Binder Design Against an ARF-like 2-Binding Protein

The surface covered by the binder consists of an extended stretch near the target's N-terminus and a neighbouring helical face rich in acidic residues. The target is the ARF-like 2-binding protein of Strigomonadinae, possibly a single domain of it, and the binder is a 91-residue minibinder. All structures and outcomes described here are computed, and none comes from experiment.

Target sequence: MDTEEGDFEIQGNPGTADDERFDSIVGTIEDFMIQFDLNGAINTLPGFSSVTNDHEKHTIFTNFLANVETELDNYVISRCSGFSTLAEVGELLEARKDEITDEVWEFLSDGCLDYVTFAEQWEKINP

Starting binder sequence: LNELDRKYFSERFYEEMLELERRAREKMRREGRTEIASNGYVFTVKNVDDLEKLREFLFRKFREAKSERERFFYKRLIILYYRALLEFLSQ

Modelled complex:
Amino acid sequence: MDTEEGDFEIQGNPGTADDERFDSIVGTIEDFMIQFDLNGAINTLPGFSSVTNDHEKHTIFTNFLANVETELDNYVISRCSGFSTLAEVGELLEARKDEITDEVWEFLSDGCLDYVTFAEQWEKINP
Amino acid sequence: LNELDRKYFSERFYEEMLELERRAREKMRREGRTEIASNGYVFTVKNVDDLEKLREFLFRKFREAKSERERFFYKRLIILYYRALLEFLSQ
Repeated sequence: MDTEEGDFEIQGNPGTADDERFDSIVGTIEDFMIQFDLNGAINTLPGFSSVTNDHEKHTIFTNFLANVETELDNYVISRCSGFSTLAEVGELLEARKDEITDEVWEFLSDGCLDYVTFAEQWEKINP
Repeated sequence: LNELDRKYFSERFYEEMLELERRAREKMRREGRTEIASNGYVFTVKNVDDLEKLREFLFRKFREAKSERERFFYKRLIILYYRALLEFLSQ
């Protein structure tokens, strides 16, 4: 139990149900970004130099992005409610994208990394 | 964090919140400020040490929620508290 309700005060407008849903989804994405272990994920790949075919390297990249997206989707589904599909989440986020930080929006729209950055990290972490 | 909390918040998120809270207490004490804010919510404490009580209240209400709406209301407040700590420390 609180020692006293007078030790602190929380003031604000409660917002609509849509505001609650939006803030919950964005907060969950922010949580994912904080806890996502890029190094660990890259360590599950074949060694960078063991994949000599550039086409195969790019295929590994696109699969990596797809896996991260799946992990994010599952993370949101397990922690948020009030939507029927992930497409509905995407529509909500795009409609209010001006309320989303550039870092979060770029993570969502770019699929977490570009290929050049991915390849640099892949070679560094799992040569 | 208990088992219910972990369904909604990562351990790393919670650890980051605690570190931000520690830094916020130090800055509040140094500056004589007792208020942080984010997204139209204002969190005010009598003493800087009462930030812990505020955080514990939010998580308690989150755990004790009797409806999905009430639980997401307190989930939102926890997220806004985290952002308020960040914004305060960036000033």

Each design makes one or two changes to the current lead, initially the starting binder, and is compared with it.

1. L54F changes a residue of the binder's third helix that rests against target F8. The design is expected to reduce affinity. No reliable pose emerges, so the new contacts are unknown, though the ring may be too bulky for the space beside F8.

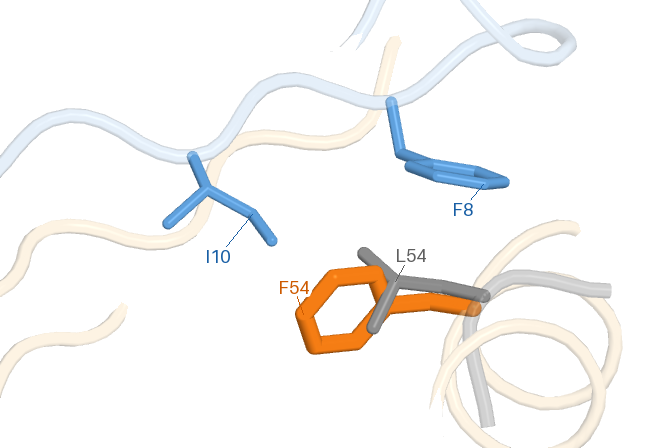
L54F near target F8 and I10, with the old side chain gray, the new one orange and target residues blue, as in all the close-ups. Each close-up shows one of several predicted models, with close polar atoms joined by dashes; the text follows the consensus of the predictions, so the two can differ.

2. N39R replaces a loop asparagine that only grazes target D23. This is expected to enhance affinity greatly, and the design becomes the current lead. The arginine lies against target F22 and D23 and forms salt bridges with D23 and E99. Reaching both carboxylates probably outweighs the nearby positive charge of target R96 and the loss of binder R12's hydrogen bond to the target Q35 backbone.

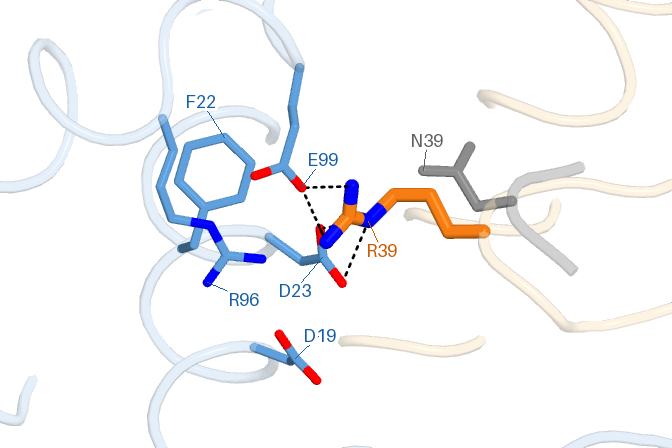
N39R with target D19, F22, D23, R96 and E99.

3. S38W alters a first-strand residue without steady target contact, and T44S a second-strand residue whose backbone hydrogen-bonds to target E9. Together they are expected to reduce affinity. S44 keeps the backbone bond, W38 meets target D98, and binder R12 gains a salt bridge to target E103. Binder R39, however, loses its bridge to target E99, a possible cost that cannot be assigned to either change alone.

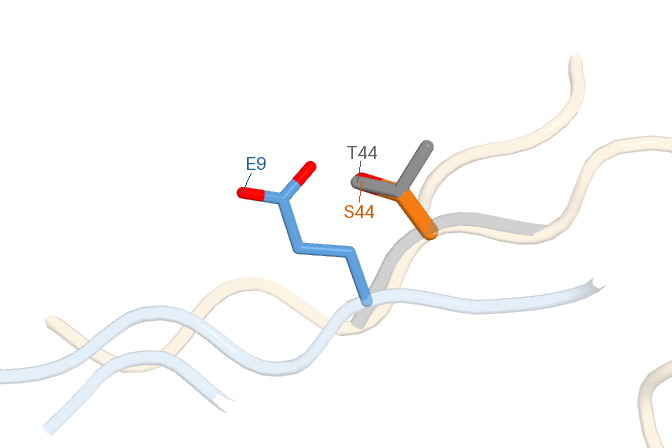
T44S beside target E9, with the old and new binders superposed.

4. R22E, in the second helix, is paired with S38W; neither original residue touches the target consistently. Reduced affinity is expected. E22 makes no steady contact either, and W38 only brushes target D98 and E99. Binder R39 moves away from target R96, hinting that the tryptophan disturbs its neighbour, but the contacts give no clear explanation.

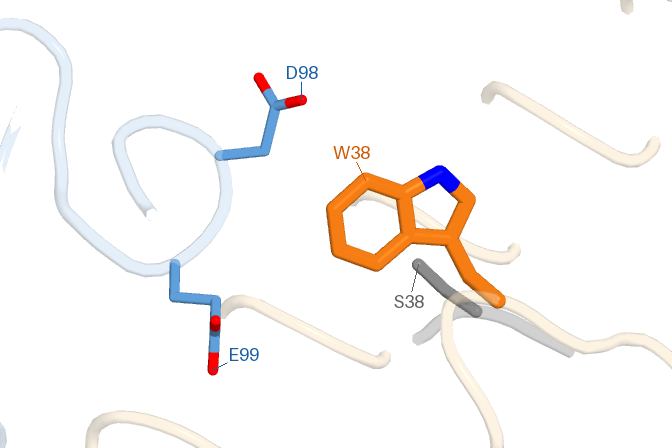
S38W near target D98 and E99, with the two binders superposed.

5. Y41F and I79L come together. In the second strand, Y41 covers target I10 through P14 and hydrogen-bonds to the N13 backbone, while I79 in the fourth helix sits on target G27. The pair is expected to enhance affinity substantially, and both changes join N39R in the current lead. F41 covers target G12, N13 and P14 without the hydrogen bond, and L79 reaches S24 as well as G27. A better nonpolar fit is plausible, although the two contributions cannot be separated.

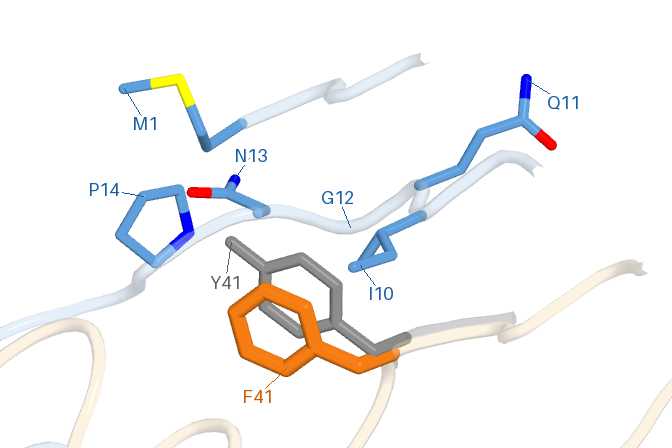
Y41F with target M1 and the stretch from I10 to P14.

6. F72Y and L79R both fall in the fourth helix, where F72 lightly touches target E20 and S81, and L79 contacts S24 and G27. The design is expected to reduce affinity sharply. The binder shifts, with Y72 hydrogen-bonding to target T28 and D31 and R79 forming salt bridges with D23 and E30. Binder S10 loses its hold on target D31 and Q35, so the new polar contacts apparently do not repay the disruption.

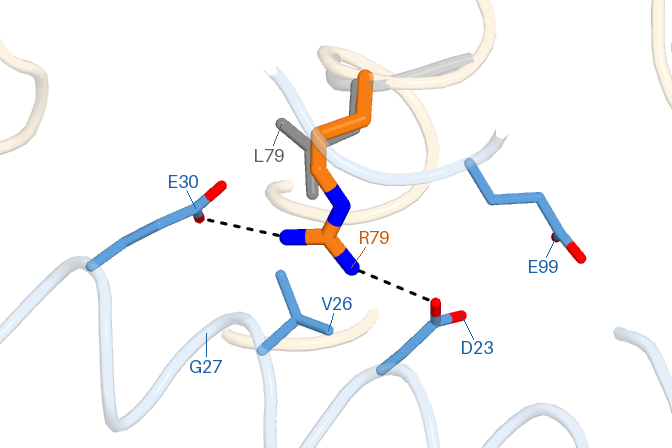
L79R with target D23, V26, G27, E30 and E99, with the two binders superposed.

7. S10V replaces a loop serine that touches target Q35 and hydrogen-bonds to D31 through both backbone and side chain. A large reduction in affinity is expected. The model finds no dependable pose, but valine lacks the hydroxyl that binds D31, and its branching may strain the loop.

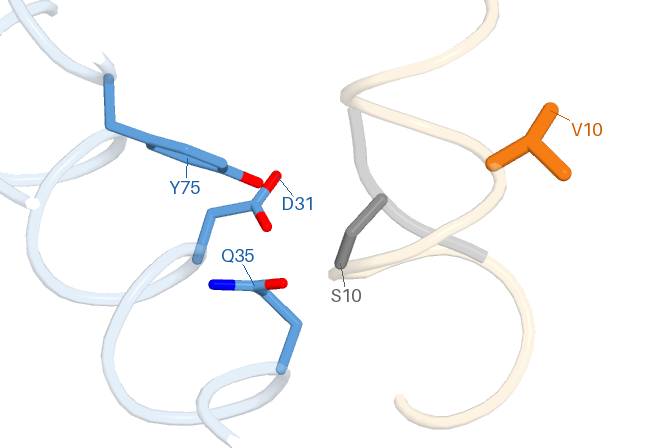
S10V superposed near target D31, Q35 and Y75.

8. F43L changes a second-strand residue lying on target I10, and L79R again replaces the leucine over target S24 and G27. This combination is expected to reduce affinity greatly. L43 still meets I10, but the new arginine scarcely reaches G27. Binder R12, F13 and L58 lose contact with target Q35, D31 and I10, respectively. Both designs containing L79R suggest that a long, charged side chain fits poorly here, though neither isolates it.

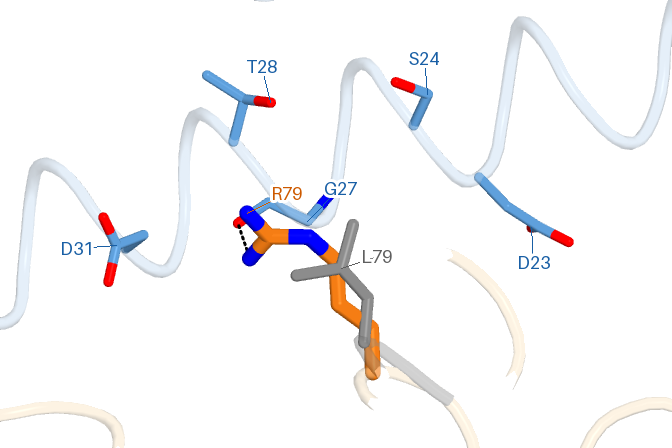
L79R with target D23, S24, G27, T28 and D31.

9. F41L and F43Y alter the strand's two rings, which cover target G12 to P14 and target I10, respectively. The expected result is reduced affinity. Y43 stays on I10, but L41 retains only G12, while binder F57 leaves target I10 and binder F73 leaves P14. The nonpolar cluster around this stretch seems to loosen.

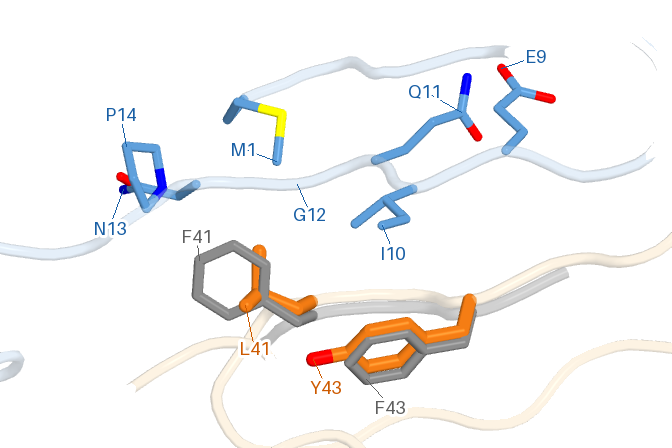
F41L and F43Y with target M1 and E9 through P14.

10. F41L now accompanies F73V, which replaces a fourth-helix ring touching target M1 and P14; F41 also contacts P14, along with G12 and N13. These changes are expected to reduce affinity. L41 again keeps only G12, V73 merely skims target E20, and binder F57 and L58 lose target I10. Shrinking both side chains probably leaves P14 poorly covered.

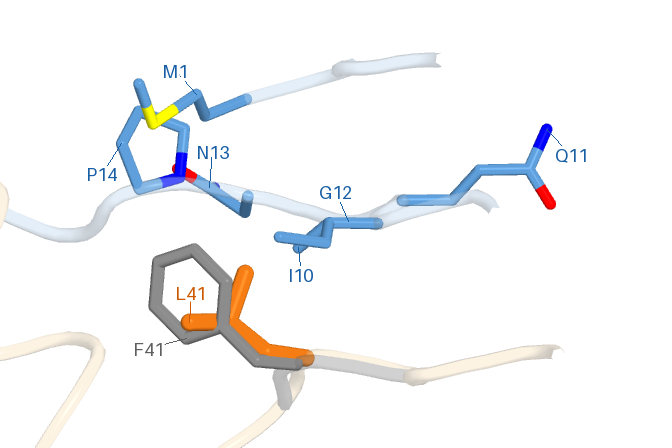
F41L with target M1 and I10 through P14.

11. E16K reverses the charge of a second-helix residue resting on target I34, and L77F enlarges a fourth-helix residue with no lasting target contact. Affinity is expected to stay about the same, and the current lead is retained. K16 still touches I34, and F77 reaches target M1 and I10. Binder F57 and L58 lose I10, and F73 loses target P14, so the design seems to trade one set of contacts for another.

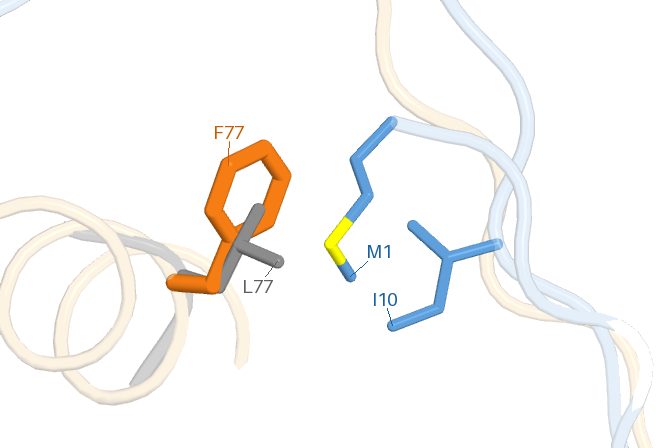
L77F with target M1 and I10.

12. F43W enlarges the strand residue that lies on target I10. This single change is expected to reduce affinity markedly. W43 still touches I10, but binder L58 no longer does. The indole may crowd its neighbours; given the designs with leucine and tyrosine here, phenylalanine appears the best fit of those tried.

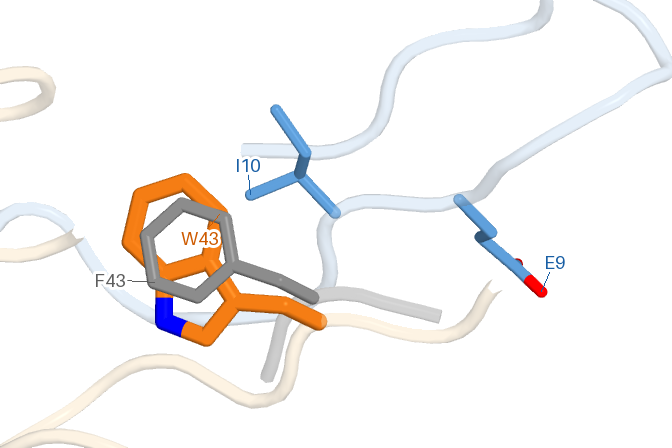
F43W with target E9 and I10.

13. L80H replaces a fourth-helix leucine that lies against target D23. The expected reduction in affinity is large. Without a trustworthy pose the cause is uncertain, but a rigid, polar ring may fit badly where leucine provided nonpolar packing.

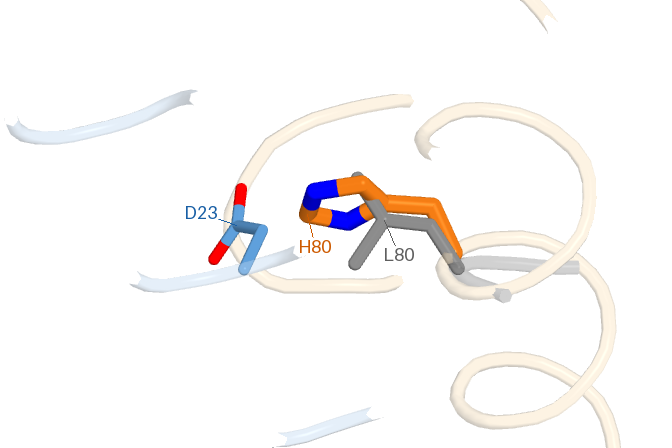
L80H superposed beside target D23.

14. R76Q changes a fourth-helix arginine that contacts target E20, forms a salt bridge with D23 and hydrogen-bonds to the P14 backbone. It is expected to reduce affinity severely. The placement of the binder becomes uncertain. Glutamine, shorter and neutral, cannot form the salt bridge and probably cannot link the target's loop and helix as arginine does.

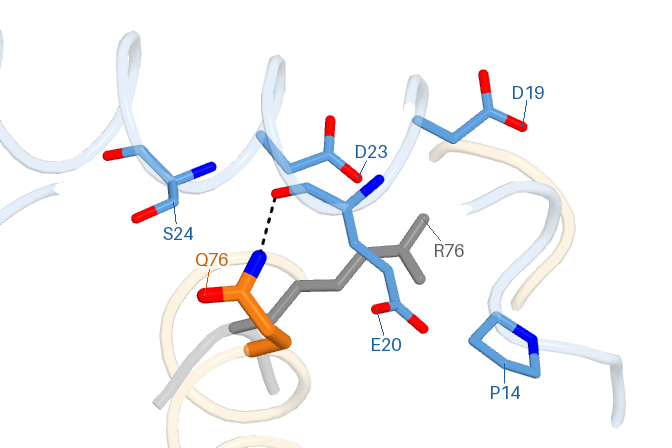
R76Q with target P14, D19, E20, D23 and S24.

15. Y8W changes a first-helix tyrosine that leans on target R79. Affinity is expected to be much reduced. W8 keeps that contact and adds a hydrogen bond to R79 through its own backbone, so the contacts do not account for the result.

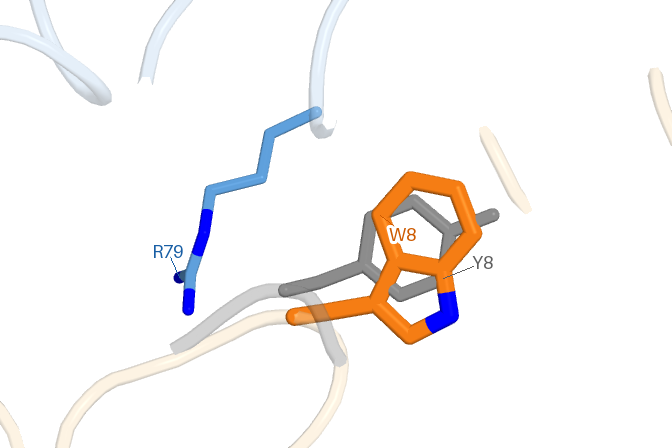
Y8W beside target R79.

16. Y8R puts a positive charge in place of the same tyrosine against target R79. This is expected to reduce affinity strongly. R8 has no steady contact, and the binder shifts: its R71 gains a salt bridge to target D31, while its S10 loses D31 and Q35. Repulsion from target R79 may contribute, although the tryptophan result suggests that the particular shape of tyrosine also matters.

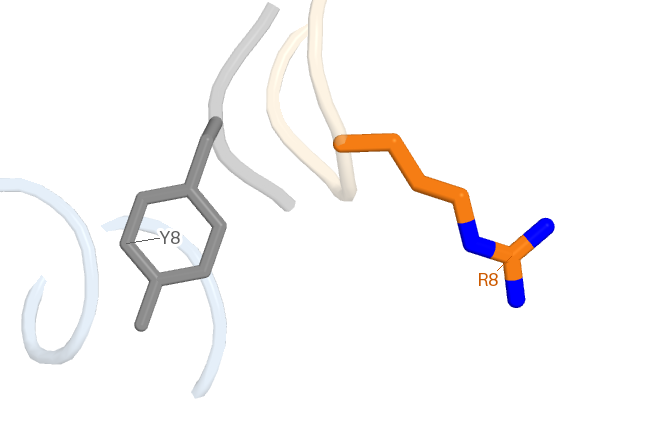
Y8R with the two binders superposed and no target residue near enough to draw.

The best design overall is design 5, carrying N39R, Y41F and I79L. Its interface is modelled with confidence, and it is expected to enhance affinity greatly relative to the starting binder.

Final binder sequence: LNELDRKYFSERFYEEMLELERRAREKMRREGRTEIASRGFVFTVKNVDDLEKLREFLFRKFREAKSERERFFYKRLILLYYRALLEFLSQ

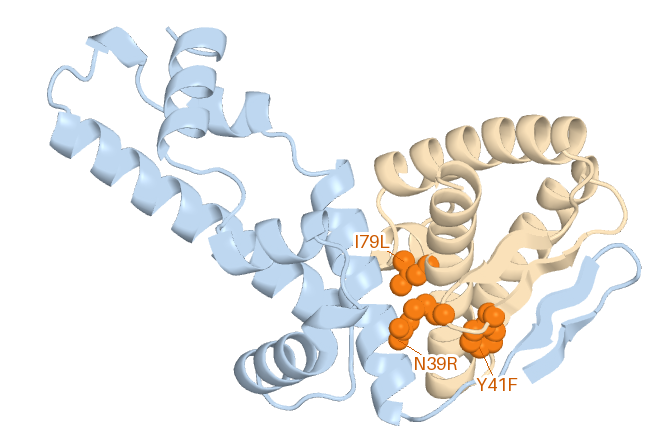
The final complex, with the target pale blue, the binder pale orange and the changed side chains as orange spheres.

Along the target's N-terminal stretch, the predictions favor backbone pairing of binder V42, T44 and K46 with target Q11, E9 and D7, backed by closely fitted nonpolar side chains. Binder F41 and F73 cover target P14, while F43, L54, F57 and L58 gather around target F8 and I10. On the helical face, the predictions favor arginines at binder positions 39 and 76, both reaching target D23, with leucines at 79 and 80. Binder S10 supplies a small hydrogen-bonding side chain for target D31, and Y8 a ring against target R79.

The predictions argue against larger rings at binder positions 8, 43 and 54, and against losing the serine at 10, the arginine at 76 or the leucine at 80. Less certainly, because they appear only in pairs, they disfavor tryptophan at 38, arginine at 79 and smaller side chains at 41 and 73. Added contacts appear useful on this target only when the existing fit is preserved.